The target is the transcriptional coactivator p15 (PC4) C-terminal domain-containing protein from Planctomycetaceae.

Target sequence: MTQQNQPIRRLRIGNIGAAIFENRTEEGKTFYNVQFTRGYRTDDGWKNTRSFGKDDLLAHAKLCDQAHSWICEQLQAEPSESIGDSEE

Starting nanobody, numbered sequentially along the chain: EVKLVESGGGLVQPGGSLRLSCAASGSIDLFFRMGWYRQTPGKQRDLVADIDLDGSTDYGDSVKGRFTISRDNTKNTVYLQMNSLKPEDTAVYYCYGLLFADDPYWGQGTQVTVSS

Predicted starting complex, target first:
Amino acid sequence: MTQQNQPIRRLRIGNIGAAIFENRTEEGKTFYNVQFTRGYRTDDGWKNTRSFGKDDLLAHAKLCDQAHSWICEQLQAEPSESIGDSEE
Amino acid sequence: EVKLVESGGGLVQPGGSLRLSCAASGSIDLFFRMGWYRQTPGKQRDLVADIDLDGSTDYGDSVKGRFTISRDNTKNTVYLQMNSLKPEDTAVYYCYGLLFADDPYWGQGTQVTVSS
């Protein structure tokens, strides 16, 4: 799965983050993908990893919940019509 | 495109001061970590200073008490105030930043030279 754009939202708890990417199908429907990473320090600077230790798991789960809620809010705000009409 | 641009390097006498700045552009998110590393010829890159989104700082042992890192989140910019400079501080200083899910971003480097 290739991510072509920047994330539209980043969430964080401590050194653990969720990057949320917005995509569209060929038919114009919006869907979201989420990457979870943990920042850690090395001699060459800070880096991201996709591996989590046991002490990271509850924060990771909280971020899953936050990302899911955020995405659901976006989908509820998007009109169901194919025309893309938006009201403020 | 995300970029880091350093400024403020130069030549200074021992005991002098310099202030480095590093401005980030092209990201809607603030960097989770920002800071500086430095490298002298023939040596590994060393941590100078690092600061997170909450303002927590970390310093290399050789610069503690002399250097101060700070950040301005409204400008997505990090600063390094370098006081009481010594010849041993002569190096190329690289700004760096980390966003979650991305590889680290590095600036081009700015030369700091401390000599009499």
């Amino acid at each position: 799965m290739t991510q072509q754009n920047q994330p539209i939202r980043r969430l964080r708890i401590g050194n653990i983050g969720a990057a949320i990417f917005e995509n569209r199908t060929e038919e114009g429907k919006t869907f979201y993908n989420v990457q979870f990473t943990r920042g850690y320090r090395t001699d060459d600077g800070w880096k991201n990893t996709r591996s989590f230790g046991k002490d990271d798991l509850l924060a990771h789960a909280k971020l899953c919940d936050q990302a899911h809620s955020w995405i659901c809010e976006q989908l509820q705000a998007e009109p169901s019509e194919s025309i893309g009409d938006s009201e403020e | 495109e995300v970029k880091l641009v350093e400024s403020g390097g130069g030549l200074v006498q021992p005991g002098g001061s310099l202030r480095l700045s590093c401005a980030a552009s092209g990201s809607i998110d603030l960097f989770f970590r920002m800071g500086w590393y430095r490298q002298t010829p023939g040596k590994q890159r060393d941590l100078v200073a690092d600061i997170d989104l909450d303002g927590s700082t970390d310093y290399g042992d050789s610069v503690k008490g002399r250097f101060t890192i700070s950040r301005d989140n409204t400008k997505n910019t990090v600063y390094l105030q370098m006081n009481s400079l010594k010849p041993e501080d002569t190096a190329v200083y690289y700004c760096y930043g980390l966003l979650f899910a991305d590889d680290p971003y590095w600036g081009q480097g700015t030369q700091v030279t401390v000599s009499s």

All structures here, and all judgments of how a mutation affects binding, are computed rather than measured.

The first trial, R33Y/L99D/D102E, is predicted to weaken binding greatly. In the starting nanobody, R33 in CDR1 rests against the target's W46. In CDR3, L99 lies against the target's R10 and D102 forms a salt bridge with it, while both backbones hydrogen-bond to the target's N48. The variant cannot be placed reliably, so its contacts are unknown.

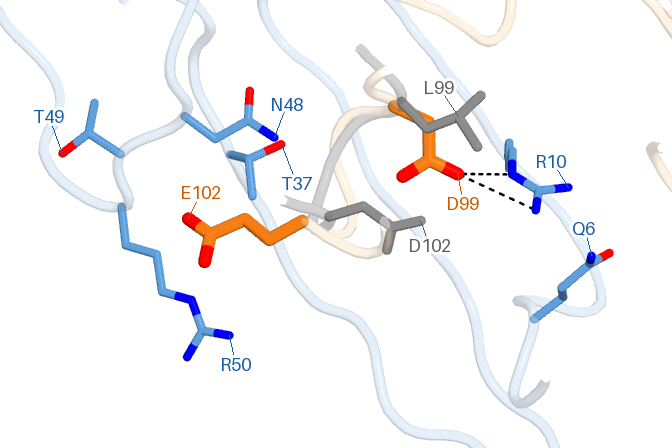
L99D and D102E near the target's R10 and N48, with old side chains in gray, new ones in orange and target residues in blue. Dashes in these pictures mark polar contacts in a single prediction; a bond that most other predictions lack is treated as absent in the text.

R33Y/L99D, which leaves D102 intact, also has much lower predicted affinity than the start and no dependable pose. D102E is therefore not needed for the loss. Aspartate may be a poor substitute for leucine's nonpolar contact with the target's R10, despite the opposite charges, but R33Y could equally be responsible.

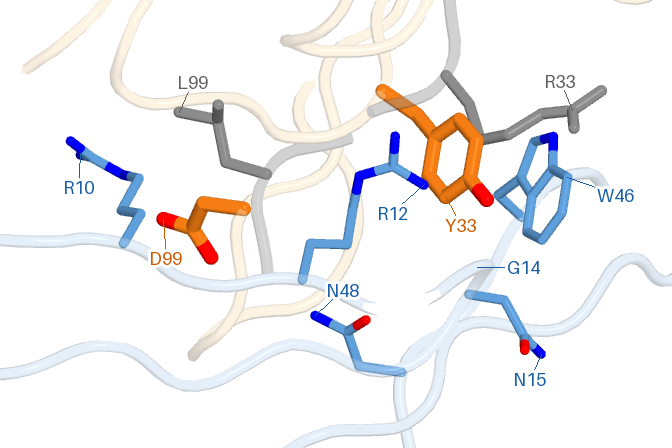
R33Y and L99D with the target's R10, W46 and N48.

With L98F/D102Q, predicted affinity is higher, and this becomes the current lead. In CDR3, F98 keeps leucine's contacts with the target's W46, K47 and N48 and also reaches G39, where the absence of a side chain leaves room for a flat ring. Q102 gives up the salt bridge to the target's R10 but retains the backbone bond to N48. Nearby, the binder's D50 pairs with the target's R41, and the binder's R33 now sits close to that same positive charge. Neither mutation can be credited alone.

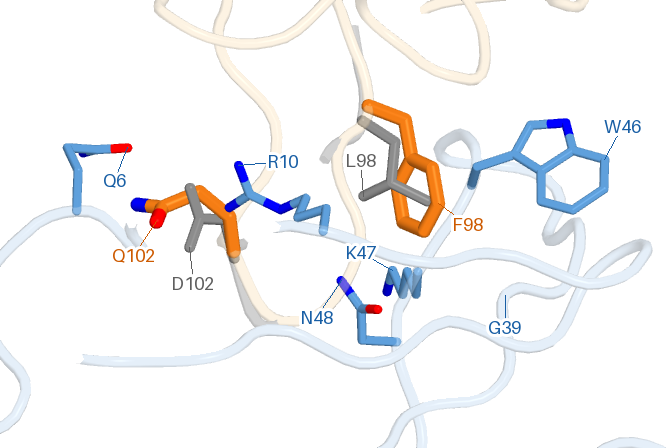
L98F and D102Q with the target's R10, G39, W46, K47 and N48.

R33M is predicted to strengthen binding and joins the current lead. Methionine, long and flexible like arginine but uncharged, preserves the contact with the target's W46. The gain plausibly comes from removing repulsion with the target's R41. The binder's I28 also picks up a contact with the target's R9.

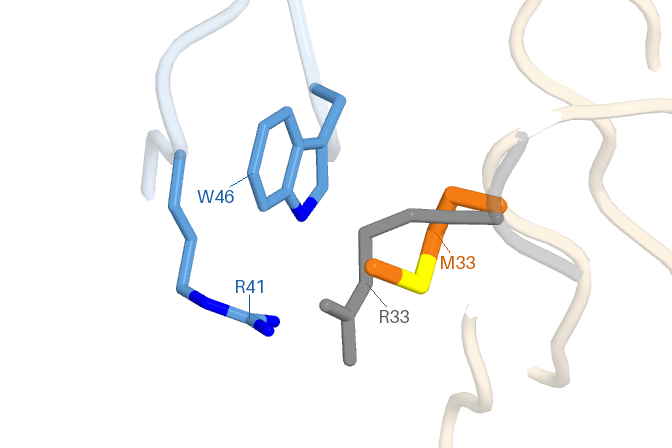
R33M beside the target's R41 and W46.

L53F/F100G is far less likely to bind, by the model, and has no reliable pose. L53 in CDR2 only grazes the target's R12, whereas F100 in CDR3 lies across R12, N15, I16 and G17 and bonds to R10 through its backbone. Glycine removes that ring and loosens the loop, making it the likelier cause, though L53F is not tested separately.

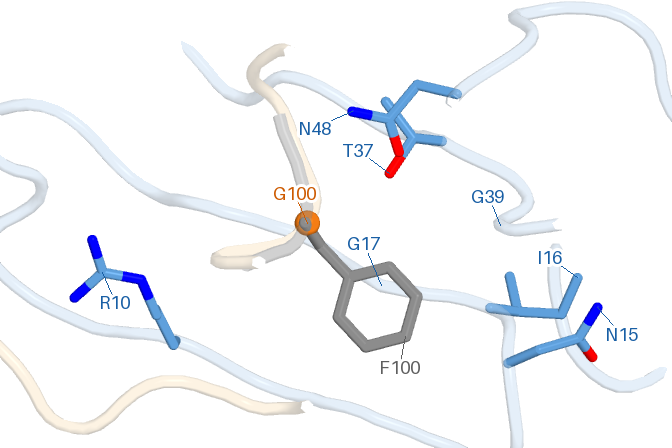
F100G with the target's R10, N15, I16 and G17.

F98H lowers predicted affinity. Histidine still meets the target's W46, K47 and N48 and even adds a hydrogen bond to N48, but it loses G39. The new bond apparently does not make up for a smaller, more polar ring.

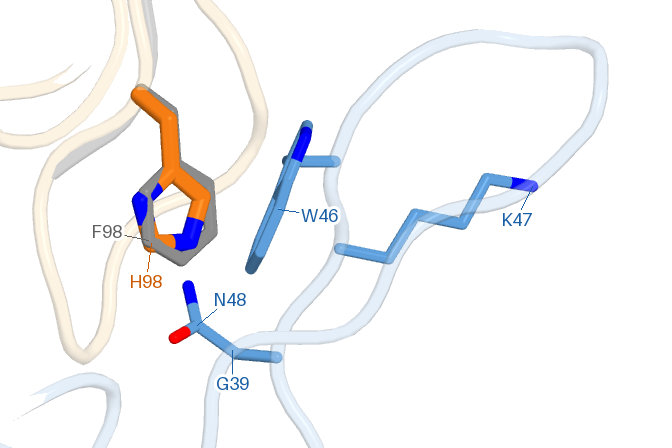
F98H among the target's G39, W46, K47 and N48.

The next trial, S27L/F32I/Y96W, is predicted to weaken binding sharply. In CDR1, residue 27 hardly meets the target in either form, while I32 keeps the target's R12 but loses the contact F32 makes with W46. At the base of CDR3, W96 still covers the target's G45 and W46 but lacks tyrosine's hydrogen bond to the W46 backbone. The binder's I28 also leaves the target's I8 and R9. Any of these losses could contribute.

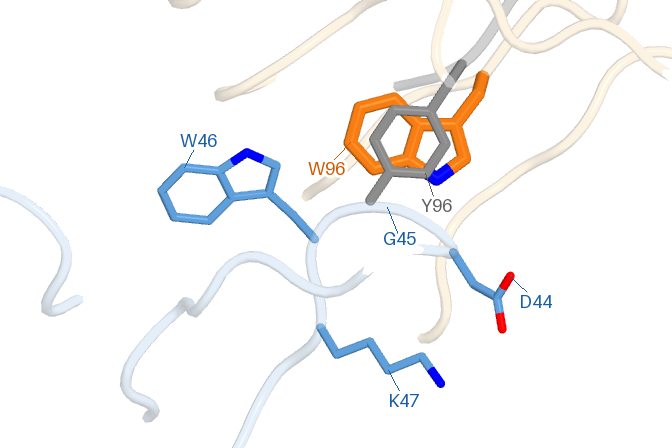
Y96W beside the target's D44, G45, W46 and K47.

For Y96V alone, predicted affinity is lower. Valine makes no lasting contact with the target, so both the contact with its G45 and W46 and the bond to the W46 backbone disappear. This position seems to need reach, and perhaps a suitably placed hydrogen-bond donor.

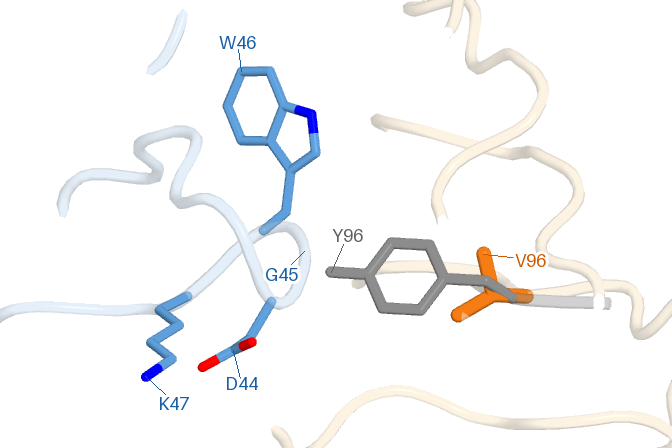
Y96V near the target's G45 and W46.

F98Q/D103L makes binding much less likely, by the model, and the variant cannot be positioned with confidence. Glutamine replaces the ring lying over the target's G39 and W46 with a flexible polar group. Leucine replaces a CDR3 aspartate that touches the target's Q4. The first change echoes the histidine result, but the two effects cannot be separated.

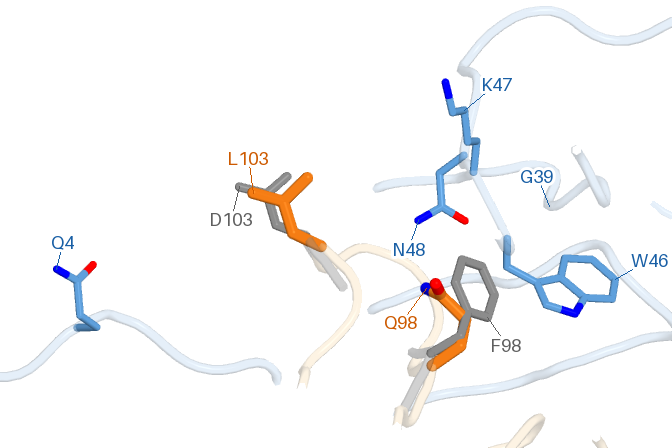
F98Q and D103L with the target's Q4, G39, W46, K47 and N48.

Predicted affinity falls with I28V/D29T/D103G. In CDR1, the shorter V28 no longer reaches the target's I8 and R9, and neutral T29 touches R10 without aspartate's salt bridge. G103 loses the target's Q4, and the neighboring Q102 exchanges its contacts with the target's Q4, N5 and N48 for a hydrogen bond to R10. Each mutation sheds an interaction, so the cost may be shared.

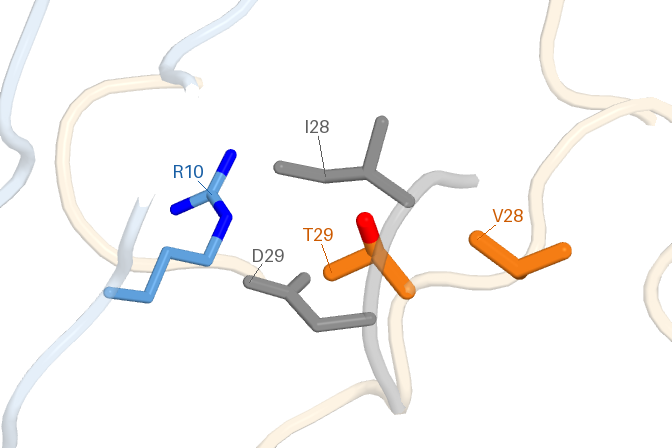
I28V and D29T near the target's R10, with the old binder laid onto the new pose.

F100W is predicted to weaken binding substantially. Tryptophan retains phenylalanine's contacts, extends to the target's T37 and hydrogen-bonds to the backbone of its N15, while the binder's I28 loses the target's R9. These contacts do not explain so large a drop, although the bigger ring may strain the fit.

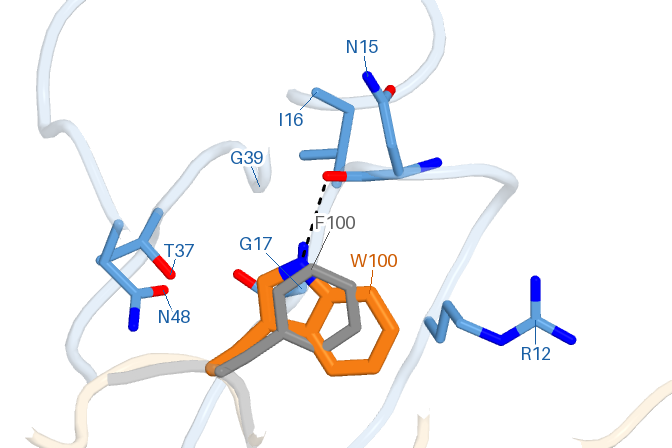
F100W with the target's R12, N15, I16, G17 and T37.

F98I gives far lower predicted affinity and no trustworthy pose. Both leucine and phenylalanine settle against the target's W46, K47 and N48, so being nonpolar is evidently not enough. Isoleucine branches next to the backbone, which may suit this surface poorly.

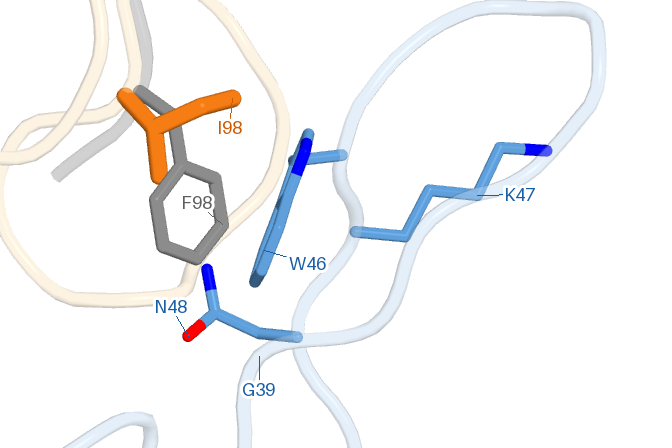
F98I by the target's G39, W46, K47 and N48, with the variant laid onto the earlier design's pose.

L30N/D58N/Y96R is more likely to bind, by the model, and becomes the current lead. R96 keeps the contact with the target's G45 and the bond to the W46 backbone, and adds a bond to the D44 backbone. Arginine's length and hydrogen-bond donors suit exposed backbone carbonyls. In CDR2, N58 stays against the target's R41 without the former salt bridge, while CDR1 residue 30 has no persistent contact before or after. The framework's Y37 loses the target's D44 and G45. R96 is a plausible source of the gain, but it is not tested alone.

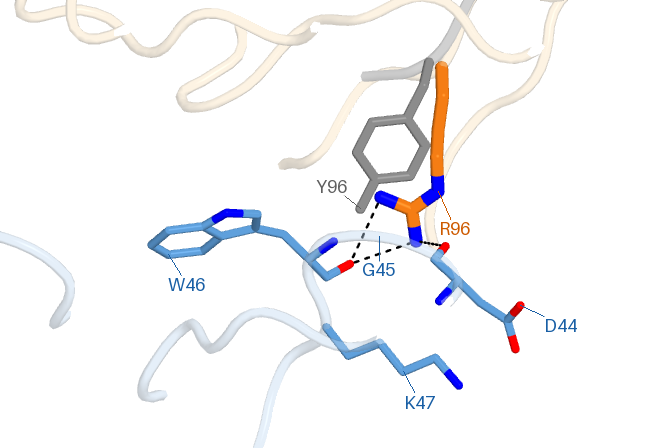
Y96R beside the target's D44, G45 and W46.

D50W in CDR2 lowers predicted affinity. Tryptophan spreads over the target's R41, G45 and W46 and bonds to the D43 backbone, but it gives up the salt bridge to R41. The binder's D54 also loses its salt bridge to the target's R12. The added surface apparently fails to repay these charge pairs.

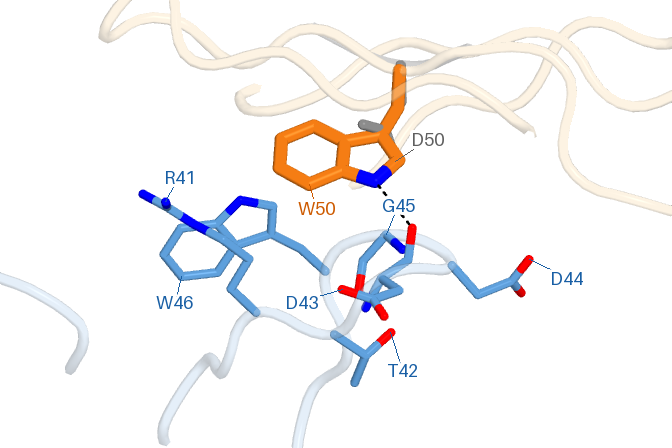
D50W with the target's R41, D43, G45 and W46, with the old binder laid onto the new pose.

Under M33Y/R96Y/Q102E, predicted affinity is much lower. Y33 still touches the target's W46, but the binder's F32 no longer does. Y96 lacks arginine's bonds to the target's D44 and W46 backbone. E102 gains a salt bridge with the target's R10 while losing glutamine's contacts with Q4, N5 and Q6. Every variant with Y33 has fared poorly, though always alongside other mutations.

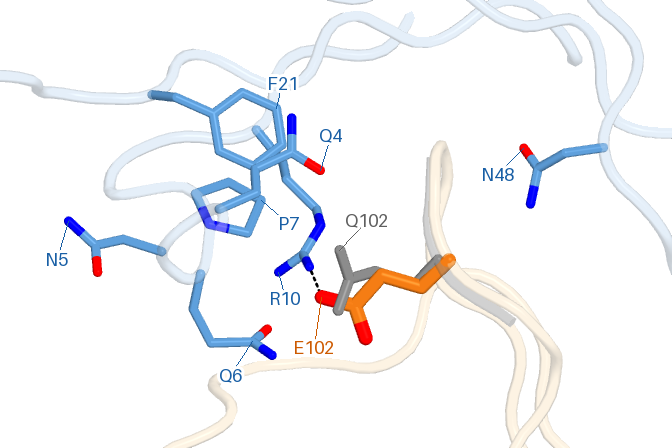
Q102E with the target's Q4, N5, Q6, R10 and N48.

F32D/R96M/A101H is predicted to weaken binding, and the pose shifts. D32 forms a salt bridge with the target's R12 but leaves W46. M96 touches the target's W46 but cannot donate arginine's hydrogen bonds. In CDR3, H101 keeps alanine's backbone bonds to the target's T37 and N48 and newly reaches A19, F21 and Q35, while the binder's I28 loses the target's P7, I8 and R9. The combined result leaves open whether H101 alone would help.

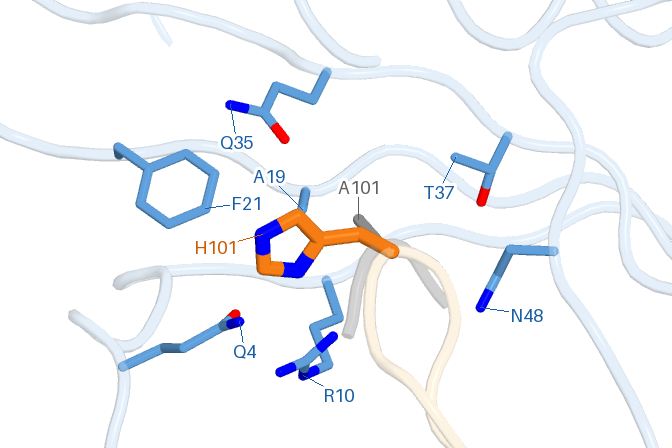
A101H with the target's A19, F21, Q35, T37 and N48.

The best design carries L30N/R33M/D58N/Y96R/L98F/D102Q. Its predicted affinity is far higher than that of the start, and its interface is modelled with confidence.

Final nanobody: EVKLVESGGGLVQPGGSLRLSCAASGSIDNFFMMGWYRQTPGKQRDLVADIDLDGSTNYGDSVKGRFTISRDNTKNTVYLQMNSLKPEDTAVYYCRGFLFAQDPYWGQGTQVTVSS

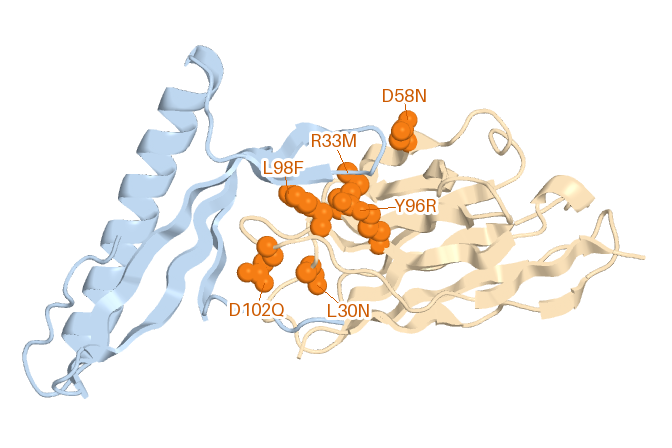
The final complex, with the target in pale blue, the binder in pale orange and side chains that differ from the start as orange spheres.

Against this target, the predictions favor a CDR3 with phenylalanine at 98, over the target's G39 and W46 to N48, and at 100, across its R12 and N15 to G17. Backbone bonds from binder residues 99 to 102 reach the target's R10, T37 and N48, with L99 lying against R10. The best design also has a long hydrogen-bond donor, arginine, at 96 and a neutral glutamine at 102 facing the target's Q4 to Q6.

Outside CDR3, the predictions favor uncharged methionine at 33, with F32 beside it on the target's W46, and keeping I28 against the target's P7 to R9. The binder's D29, D50 and D54 pair with the target's R10, R41 and R12, respectively, although the salt bridges from 58 and 102 appear dispensable.

The changes to avoid, by the model, are a polar or beta-branched residue at 98, tryptophan at 100 or 50, a short side chain at 96, and a return to positive charge at 33. Y33, D99 and G100 are suspect on combined mutations only. Extra contacts do not by themselves bring higher predicted affinity.